The starting design is an 88-residue minibinder that lays its second helix across strands and loops of its target, with its first helix adding contacts alongside. The target is the sigma 54 modulation protein / S30EA ribosomal protein of Actinomycetes, and the sequence used may represent a single domain. All structures and binding changes described here are computed, and none has been confirmed by measurement.

Target sequence: MSEPQDARTGILDEVLHLSGGFSEADRPWVREALSGLVPHLSRWDPESMLLDVSVKHRDGKEQQVTLRAELPGYPPLVAKATERNLERAMAEAKRQLIQQIEDEKKKREPKSNRLLRKKMT

Starting binder sequence: DVFRRAPKEMRRIQEEFYDRLKGKLGDEEAFLFYRDLHYVRAAWKREFKKIKARKGELTEEEALRLIKKLSEKYIRKFNEVFEEYKAQ

In silico complex, binder last:
């Protein structure tokens, strides 16, 4: 039940920091909303990375979610989205962060392939 | 149960170090500060898992002593990170 916490929730329980605008009461739904990130984070040890999520203007017309990620070997990643609906702002920020992670993977993984294809970054 | 309480306690201590200084840092530095504290707790967690894997071989008192010693080591490391950012 509560004893096997590492097995129950996995990577997001280890790495997800809820900050400005969120409280621990939000953790279950934020974890579910950000679960799509998990496949994109599989190359890193959970203990070595960090995700930070915050919101400004919560419950207003323009709720702004900010996601920040620290992934070993990568530059700091920041995704921001503003929507009237908080869940949509979270989903859009997640999508942007996934895109940034995948873009960084391409830059690091295909260095030898970059010599075969000219690519400006 | 010490194996259940220790991870929560170390996370709480991480947050306390962060809260003590975050207000004096710009947004970017505050995030990097939290990141560095988090990596200290991550190193603690890797060693904690080795003790936890030996749970069946340890008495309750032995486990408490090992975890307390480990936690004290890493609380000192939290303080080292705190002092580095405070000095900037």
């Amino acid at each position: 039940m509560s004893e096997p916490q590492d097995a129950r929730t996995g990577i997001l329980d280890e790495v997800l920091h809820l900050s400005g605008g969120f409280s621990e009461a939000d953790r279950p739904w934020v974890r579910e909303a950000l679960s799509g990130l998990v496949p994109h984070l599989s190359r890193w040890d959970p203990e070595s990375m960090l995700l930070d999520v915050s919101v400004k203007h919560r419950d207003g017309k323009e709720q702004q979610v900010t996601l920040r990620a620290e992934l070993p070997g990568y530059p700091p990643l920041v995704a921001k989205a503003t929507e009237r609906n908080l869940e949509r702002a979270m989903a859009e920020a997640k999508r942007q962060l996934i895109q940034q992670i995948e873009d960084e993977k391409k830059k690091r993984e295909p260095k030898s392939n970059r010599l075969l294809r000219k690519k400006m970054t | 149960d010490v194996f259940r309480r220790a991870p929560k306690e170390m996370r709480r201590i991480q947050e306390e170090f962060y809260d003590r200084l975050k207000g004096k840092l710009g947004d970017e530095e505050a995030f990097l500060f939290y990141r560095d504290l988090h990596y200290v707790r991550a190193a603690w967690k890797r060693e904690f898992k080795k003790i936890k894997a030996r749970k069946g071989e340890l008495t309750e008192e032995e486990a408490l002593r090992l975890i307390k010693k480990l936690s004290e080591k890493y609380i000192r490391k939290f303080n080292e990170v705190f002092e580095e950012y405070k000095a900037q």

On the binder's second helix, F31 rests against target L50, D52, R68 and E70, Y34 lies on target H17 and L50, and R35 forms a salt bridge with target E70. Binder H38 and Y39 hydrogen bond to the target backbone at M49 and S48, respectively. Farther along, binder A42, K45 and K49 gather around target E47, with K45 also pairing with target E14. From the first helix, Y18 meets target H17 and R11 reaches the backbone of target D13. Each mutant is made from, and compared with, the parent sequence, meaning the best design up to that point.

The first mutant changes R to I at position 35. In terms of predicted binding, this is a step backward from the parent sequence. Arginine both lies against target E70 and pairs with its charge, whereas isoleucine is short, branched and nonpolar. The mutant cannot be placed reliably on the target, so the loss of those contacts is only an inferred cause. R35 stays.

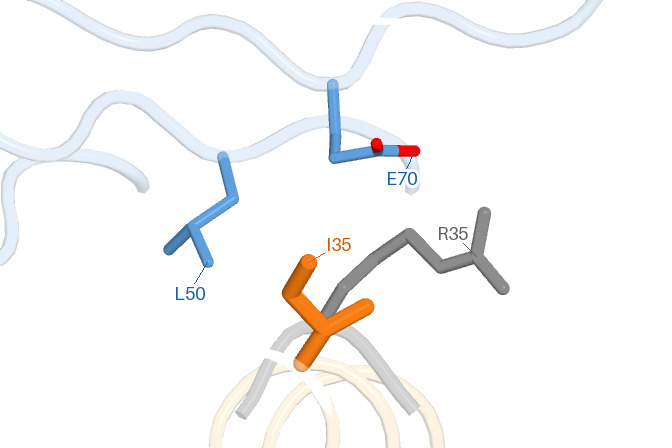
R to I at binder position 35 is shown near target L50 and E70, with the old side chain in gray, the new one in orange and target residues in blue. In every panel, a dashed line is a polar contact in that particular model; the text counts only contacts that most of the models share.

As a result of changing R to K at position 41, predicted affinity is neither gained nor lost. Either side chain on the second helix only grazes target E14, and the positive charge is preserved, so there appears to be little to disturb. The parent sequence keeps R41.

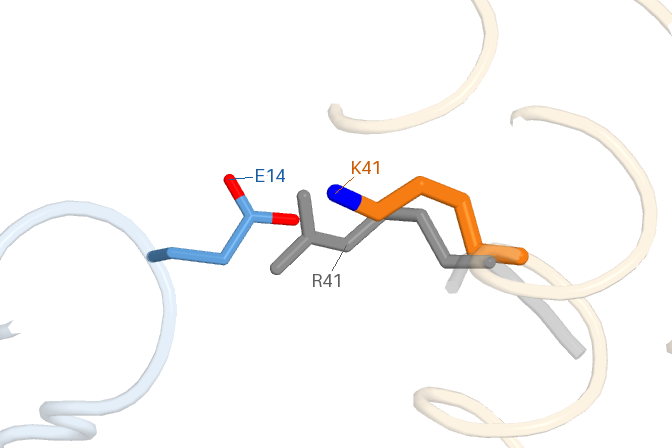
R to K at binder position 41 is shown beside target E14.

The mutant with F to K at position 31 is predicted to bind the target less well. Phenylalanine spreads a flat ring over target L50, D52, R68 and E70. Lysine might seem suited to the two acids, but the mutant yields no dependable model of the complex. A slender, flexible chain may be a poor substitute for the ring's broad surface, and the edit is dropped.

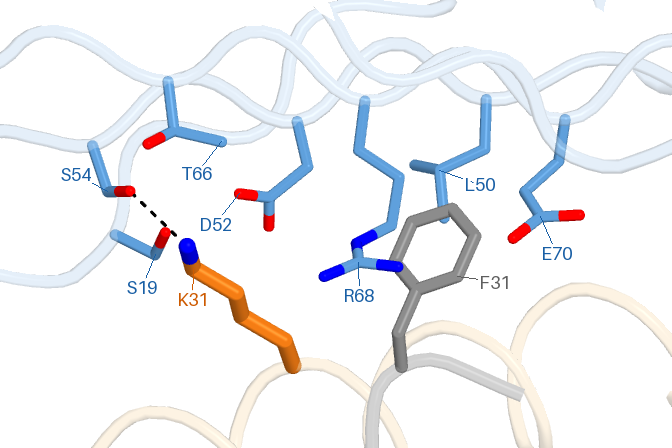
F to K at binder position 31 is shown among target residues including L50, D52, R68 and E70.

The computed outcome of F to Y at position 31 is a gain in binding. Tyrosine gives up the contact with target L50 but still covers D52, R68 and E70, and it adds a hydrogen bond to E70. A ring with a polar tip plausibly suits this charged patch better than a wholly nonpolar one. Y31 enters the parent sequence.

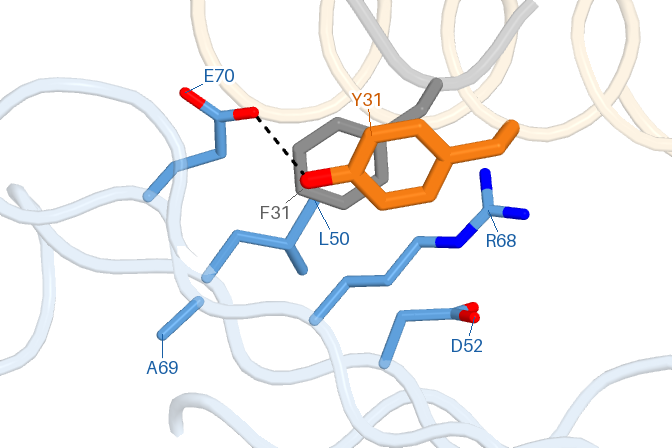
F to Y at binder position 31 is shown with target L50, D52, R68 and E70.

The next mutant combines Y to L at position 31 with Y to H at position 34, and in modelled binding it is a large step backward. In the parent sequence, Y31 engages target D52, R68 and E70, while Y34 covers target H17 and L50. Both replacements are smaller and may leave these strand residues poorly covered, but no trustworthy arrangement emerges, and the loss cannot be assigned to either edit alone. Neither is kept.

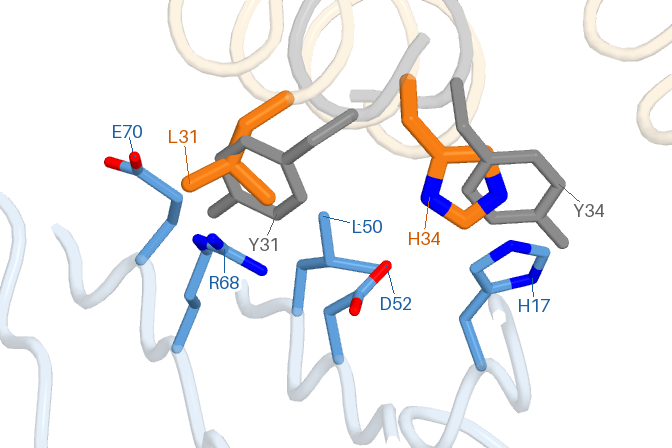
Y to L at binder position 31 and Y to H at position 34 are shown with target H17, L50, D52, R68 and E70.

With E to I at position 28, some predicted affinity is lost. The glutamate, on the second helix, forms a salt bridge with target R68, which isoleucine merely brushes. Placing a hydrocarbon where a polar partner faced the arginine is a likely cost. E28 is retained.

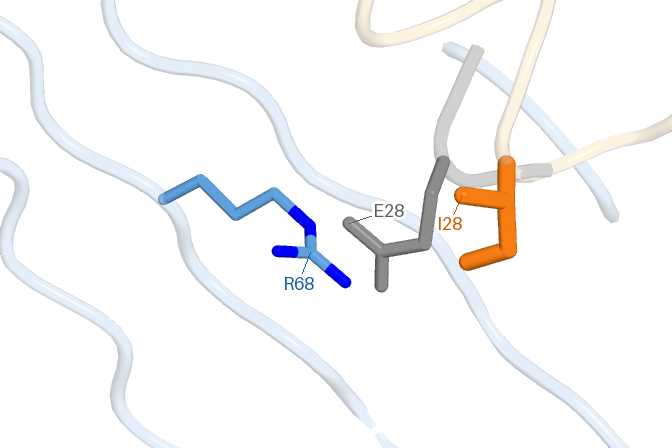
E to I at binder position 28 is shown beside target R68.

The mutant with R to K at position 11 is expected to bind about as well as the parent sequence. Arginine hydrogen bonds to the backbone of target D13 but also sits near the like charge of target R27. Lysine makes only glancing contact with target D13 and E14, so a lost bond and a relieved repulsion may roughly cancel. The edit is not adopted.

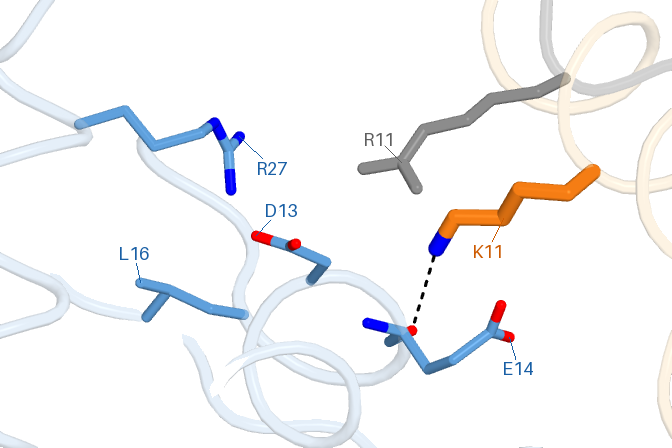
R to K at binder position 11 is shown with target D13, E14, L16 and R27.

The predicted outcome of H to I at position 38 is a loss of binding. Histidine rests on target L50 and hydrogen bonds to the backbone of M49. An isoleucine side chain offers neither that bond nor a flat ring, though the mutant's placement is too uncertain to show which matters. The parent sequence is unchanged.

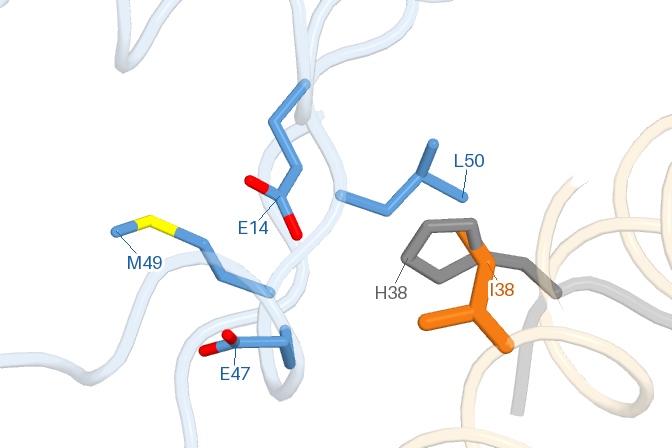
H to I at binder position 38 is shown with target E14, E47, M49 and L50.

In terms of computed binding, K to Y at position 45 is a large improvement. Lysine's salt bridge with target E14 gives way to a ring that lies against target D45 and E47 and hydrogen bonds to D45. The binder also shifts on the target. Its R11 and R41 gain salt bridges with target E47, and its Y39 settles against target E70. In exchange, binder Y31 and H38 lose their hydrogen bonds, and binder K49 parts from target E47. The benefit may therefore come from the new seating as well as from the tyrosine itself. Y45 is carried forward.

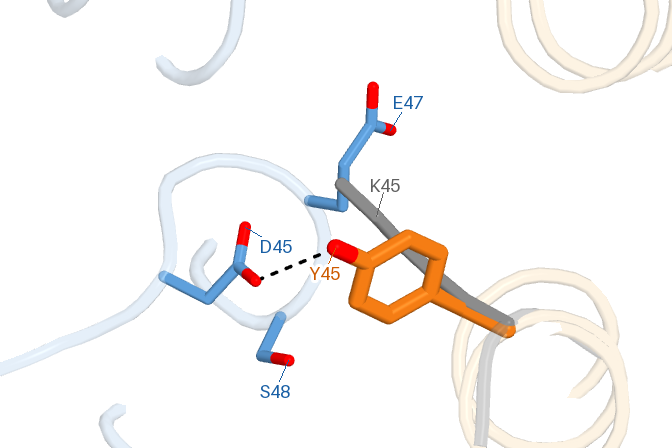
K to Y at binder position 45 is shown with target D45, E47 and S48, the old binder being laid onto the new pose.

As a result of H to D at position 38, much of the predicted affinity is lost. In the shifted arrangement, histidine touches target M49 and L50, while aspartate reaches only L50. Binder Y31 regains its hydrogen bond to target E70, but this does not compensate. Aspartate probably covers too little surface and brings a carboxylate, costly to strip of water, into an already acidic neighborhood. The edit is rejected.

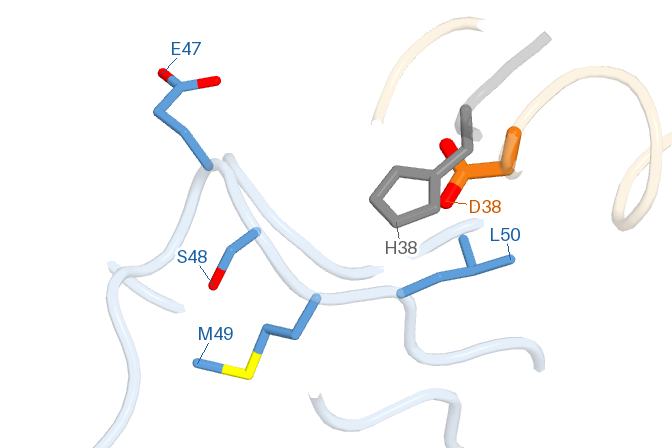
H to D at binder position 38 is shown with target E47, S48, M49 and L50.

The mutant with Y to S at position 34 is predicted to bind far more weakly. Tyrosine spans target H17 and L50, and serine is probably too small to do the same. No reliable bound structure is available to check this, but the result suggests that the ring's coverage matters greatly. Y34 stays.

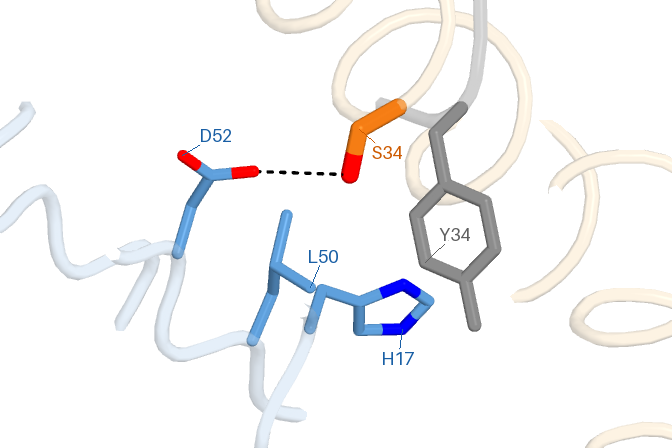
Y to S at binder position 34 is shown with target H17, L50 and D52.

The modelled outcome of Y to E at position 31 is a large loss of binding. The ring's contacts with target D52 and R68 disappear, and although glutamate hydrogen bonds to target S54, it puts a negative charge close to D52. Binder E28 also loses its salt bridge with target R68, which now has the positive binder R35 nearby. Lost packing and two unfavorable charge pairings offer a reasonable explanation, and the edit is discarded.

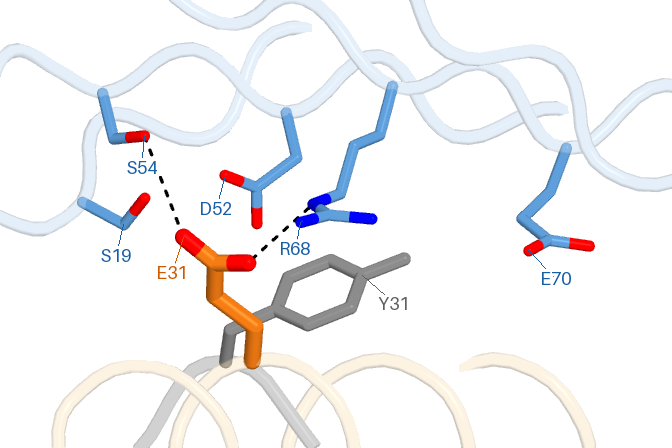
Y to E at binder position 31 is shown with target S19, D52, R68 and E70.

For predicted binding, R to N at position 11 is a step backward. Since the shift, arginine lies along target E14, hydrogen bonds to its backbone and forms salt bridges with both E14 and E47. Asparagine makes no lasting contact, presumably for want of reach and charge. Binder K49 gains a salt bridge with target D45, but binder R41 loses its own with target E47. The parent sequence stands.

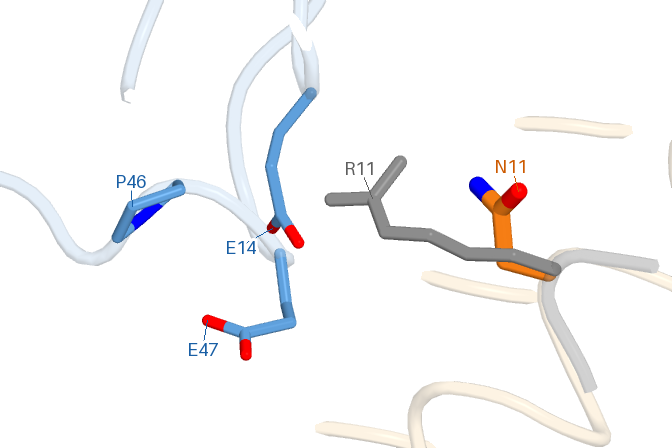
R to N at binder position 11 is shown with target E14, P46 and E47.

When R to K at position 11 is joined by E to Q at position 28, computed affinity is neither gained nor lost. Lysine keeps the backbone hydrogen bond and salt bridge to target E14 but not the link to E47, and glutamine only skims target R68. Binder R41 loses its salt bridge with target E47, while target D45 trades its hydrogen bond with binder Y45 for a salt bridge with binder K49. The contacts do not readily explain why these losses cost so little. The pair is not carried forward.

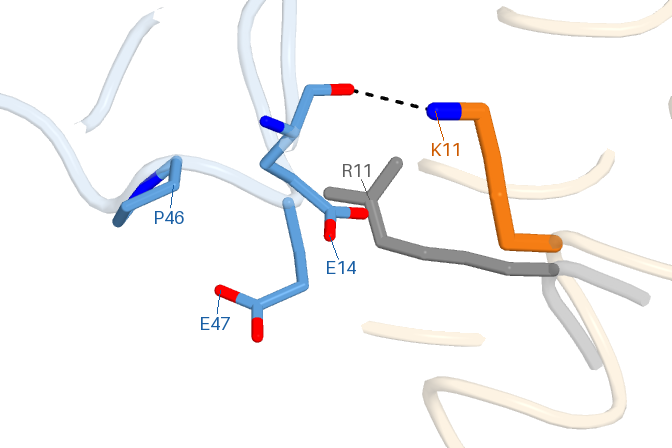
R to K at binder position 11 is shown with target E14, P46 and E47.

The mutant with H to M at position 38 is expected to bind less well. Methionine holds on to target L50 but loses M49, while the hydrogen bond from binder Y31 to target E70 reappears. Taken with the isoleucine result, this suggests that nonpolar character alone is insufficient here and that shape matters. The edit is set aside.

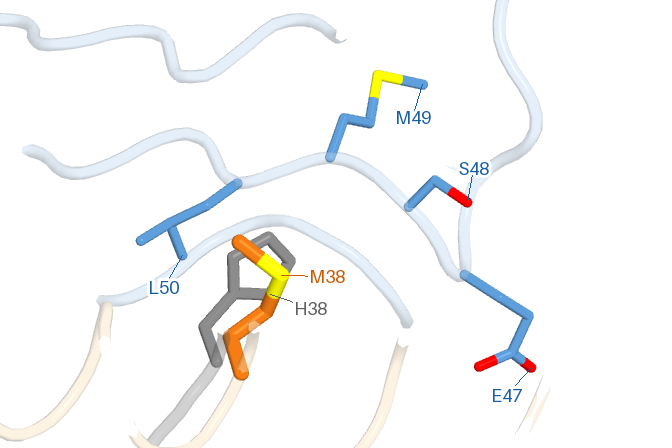
H to M at binder position 38 is shown with target E47, S48, M49 and L50.

The outcome of R to V at position 35 is a predicted loss of binding. Arginine now lies across target L50 and E70, whereas valine touches only E70. Because the parent sequence no longer has a salt bridge here, short reach or the poor helix-forming tendency of beta-branched residues may be what valine and isoleucine share. R35 is kept.

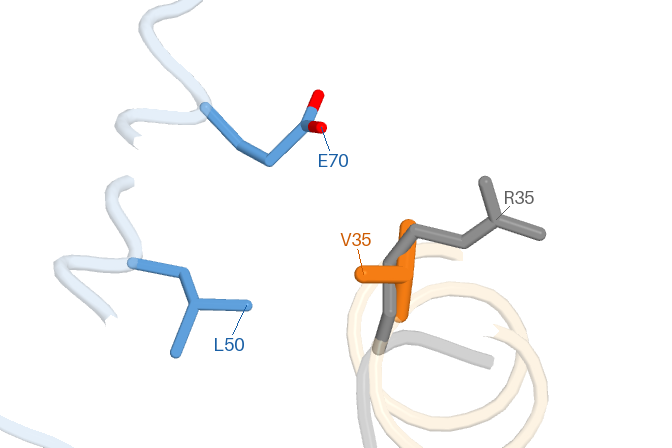
R to V at binder position 35 is shown with target L50 and E70.

In terms of modelled binding, H to F at position 38 is an improvement. Phenylalanine preserves the contacts with target M49 and L50 and extends to S48. A larger flat ring seems to cover this junction of helix, loop and strand in a way that isoleucine, aspartate and methionine cannot. F38 joins the parent sequence.

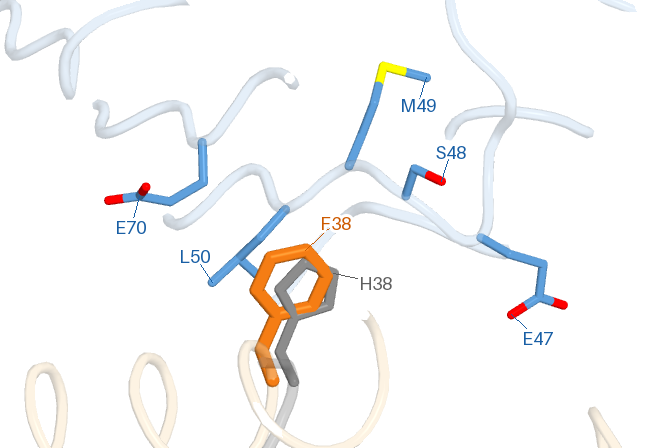
H to F at binder position 38 is shown with target E47, S48, M49, L50 and E70.

As a result of R to K at position 11 together with Y to R at position 31, predicted affinity is gained. K11 retains only the hydrogen bond to the backbone of target E14. R31 lies against target D52 and R68, as tyrosine did, and also reaches S19, although it brings like charge close to R68. Elsewhere, binder F38 replaces R35 against target E70 and binder K49 pairs with target D45, while binder E28 and R41 lose their salt bridges with target R68 and E47, respectively.

Arginine's flat guanidinium group may stand in for a ring at position 31 where lysine could not. The earlier neutral results with K11 point toward R31 as the source of the gain, but neither edit is tested alone in this parent sequence, so the credit belongs to the pair. Both are kept.

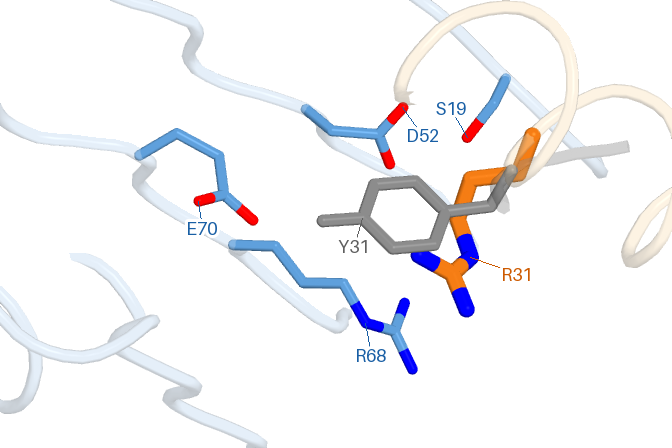
Y to R at binder position 31 is shown with target S19, D52, R68 and E70.

This mutant is the best of the series and is predicted to bind far better than the starting design, with a confidently modelled interface. It carries R to K at position 11, F to R at position 31, H to F at position 38 and K to Y at position 45.

Final binder sequence: DVFRRAPKEMKRIQEEFYDRLKGKLGDEEARLFYRDLFYVRAAWYREFKKIKARKGELTEEEALRLIKKLSEKYIRKFNEVFEEYKAQ

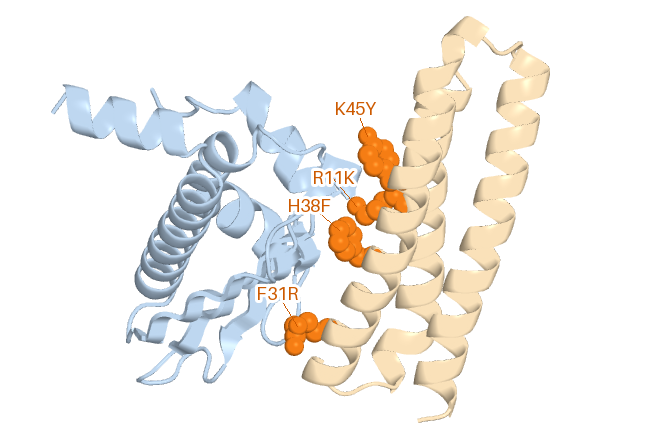
The whole final complex is shown with the target in pale blue, the binder in pale orange and the side chains that differ from the start as orange spheres.

The predictions favor a binder that presents broad, flat side chains along one helix. At the center, they call for aromatic rings around target L50, with binder Y34 extending to target H17 and binder F38 to target S48, M49 and E70. At one end, position 45 does much better with tyrosine than lysine, covering target D45 and E47 and supplying a hydrogen bond. At the other, position 31 suits a planar group with polar atoms over target D52 and R68, either tyrosine or, alongside K11, arginine.

Around this core, the predictions favor a long basic residue at position 11 near target E14, arginine at position 35 and a polar residue at position 28. In the final model, binder Y18, D27 and Y39 add contacts with target H17, G20 and E70, and binder R41 and K49 pair with target E14 and D45. The choices to avoid most are an acid at position 31 or 38 and a very small side chain at position 34. Lysine at 31, aliphatic replacements for the ring at 38, beta-branched residues at 28 or 35, and asparagine at 11 are also predicted to weaken binding.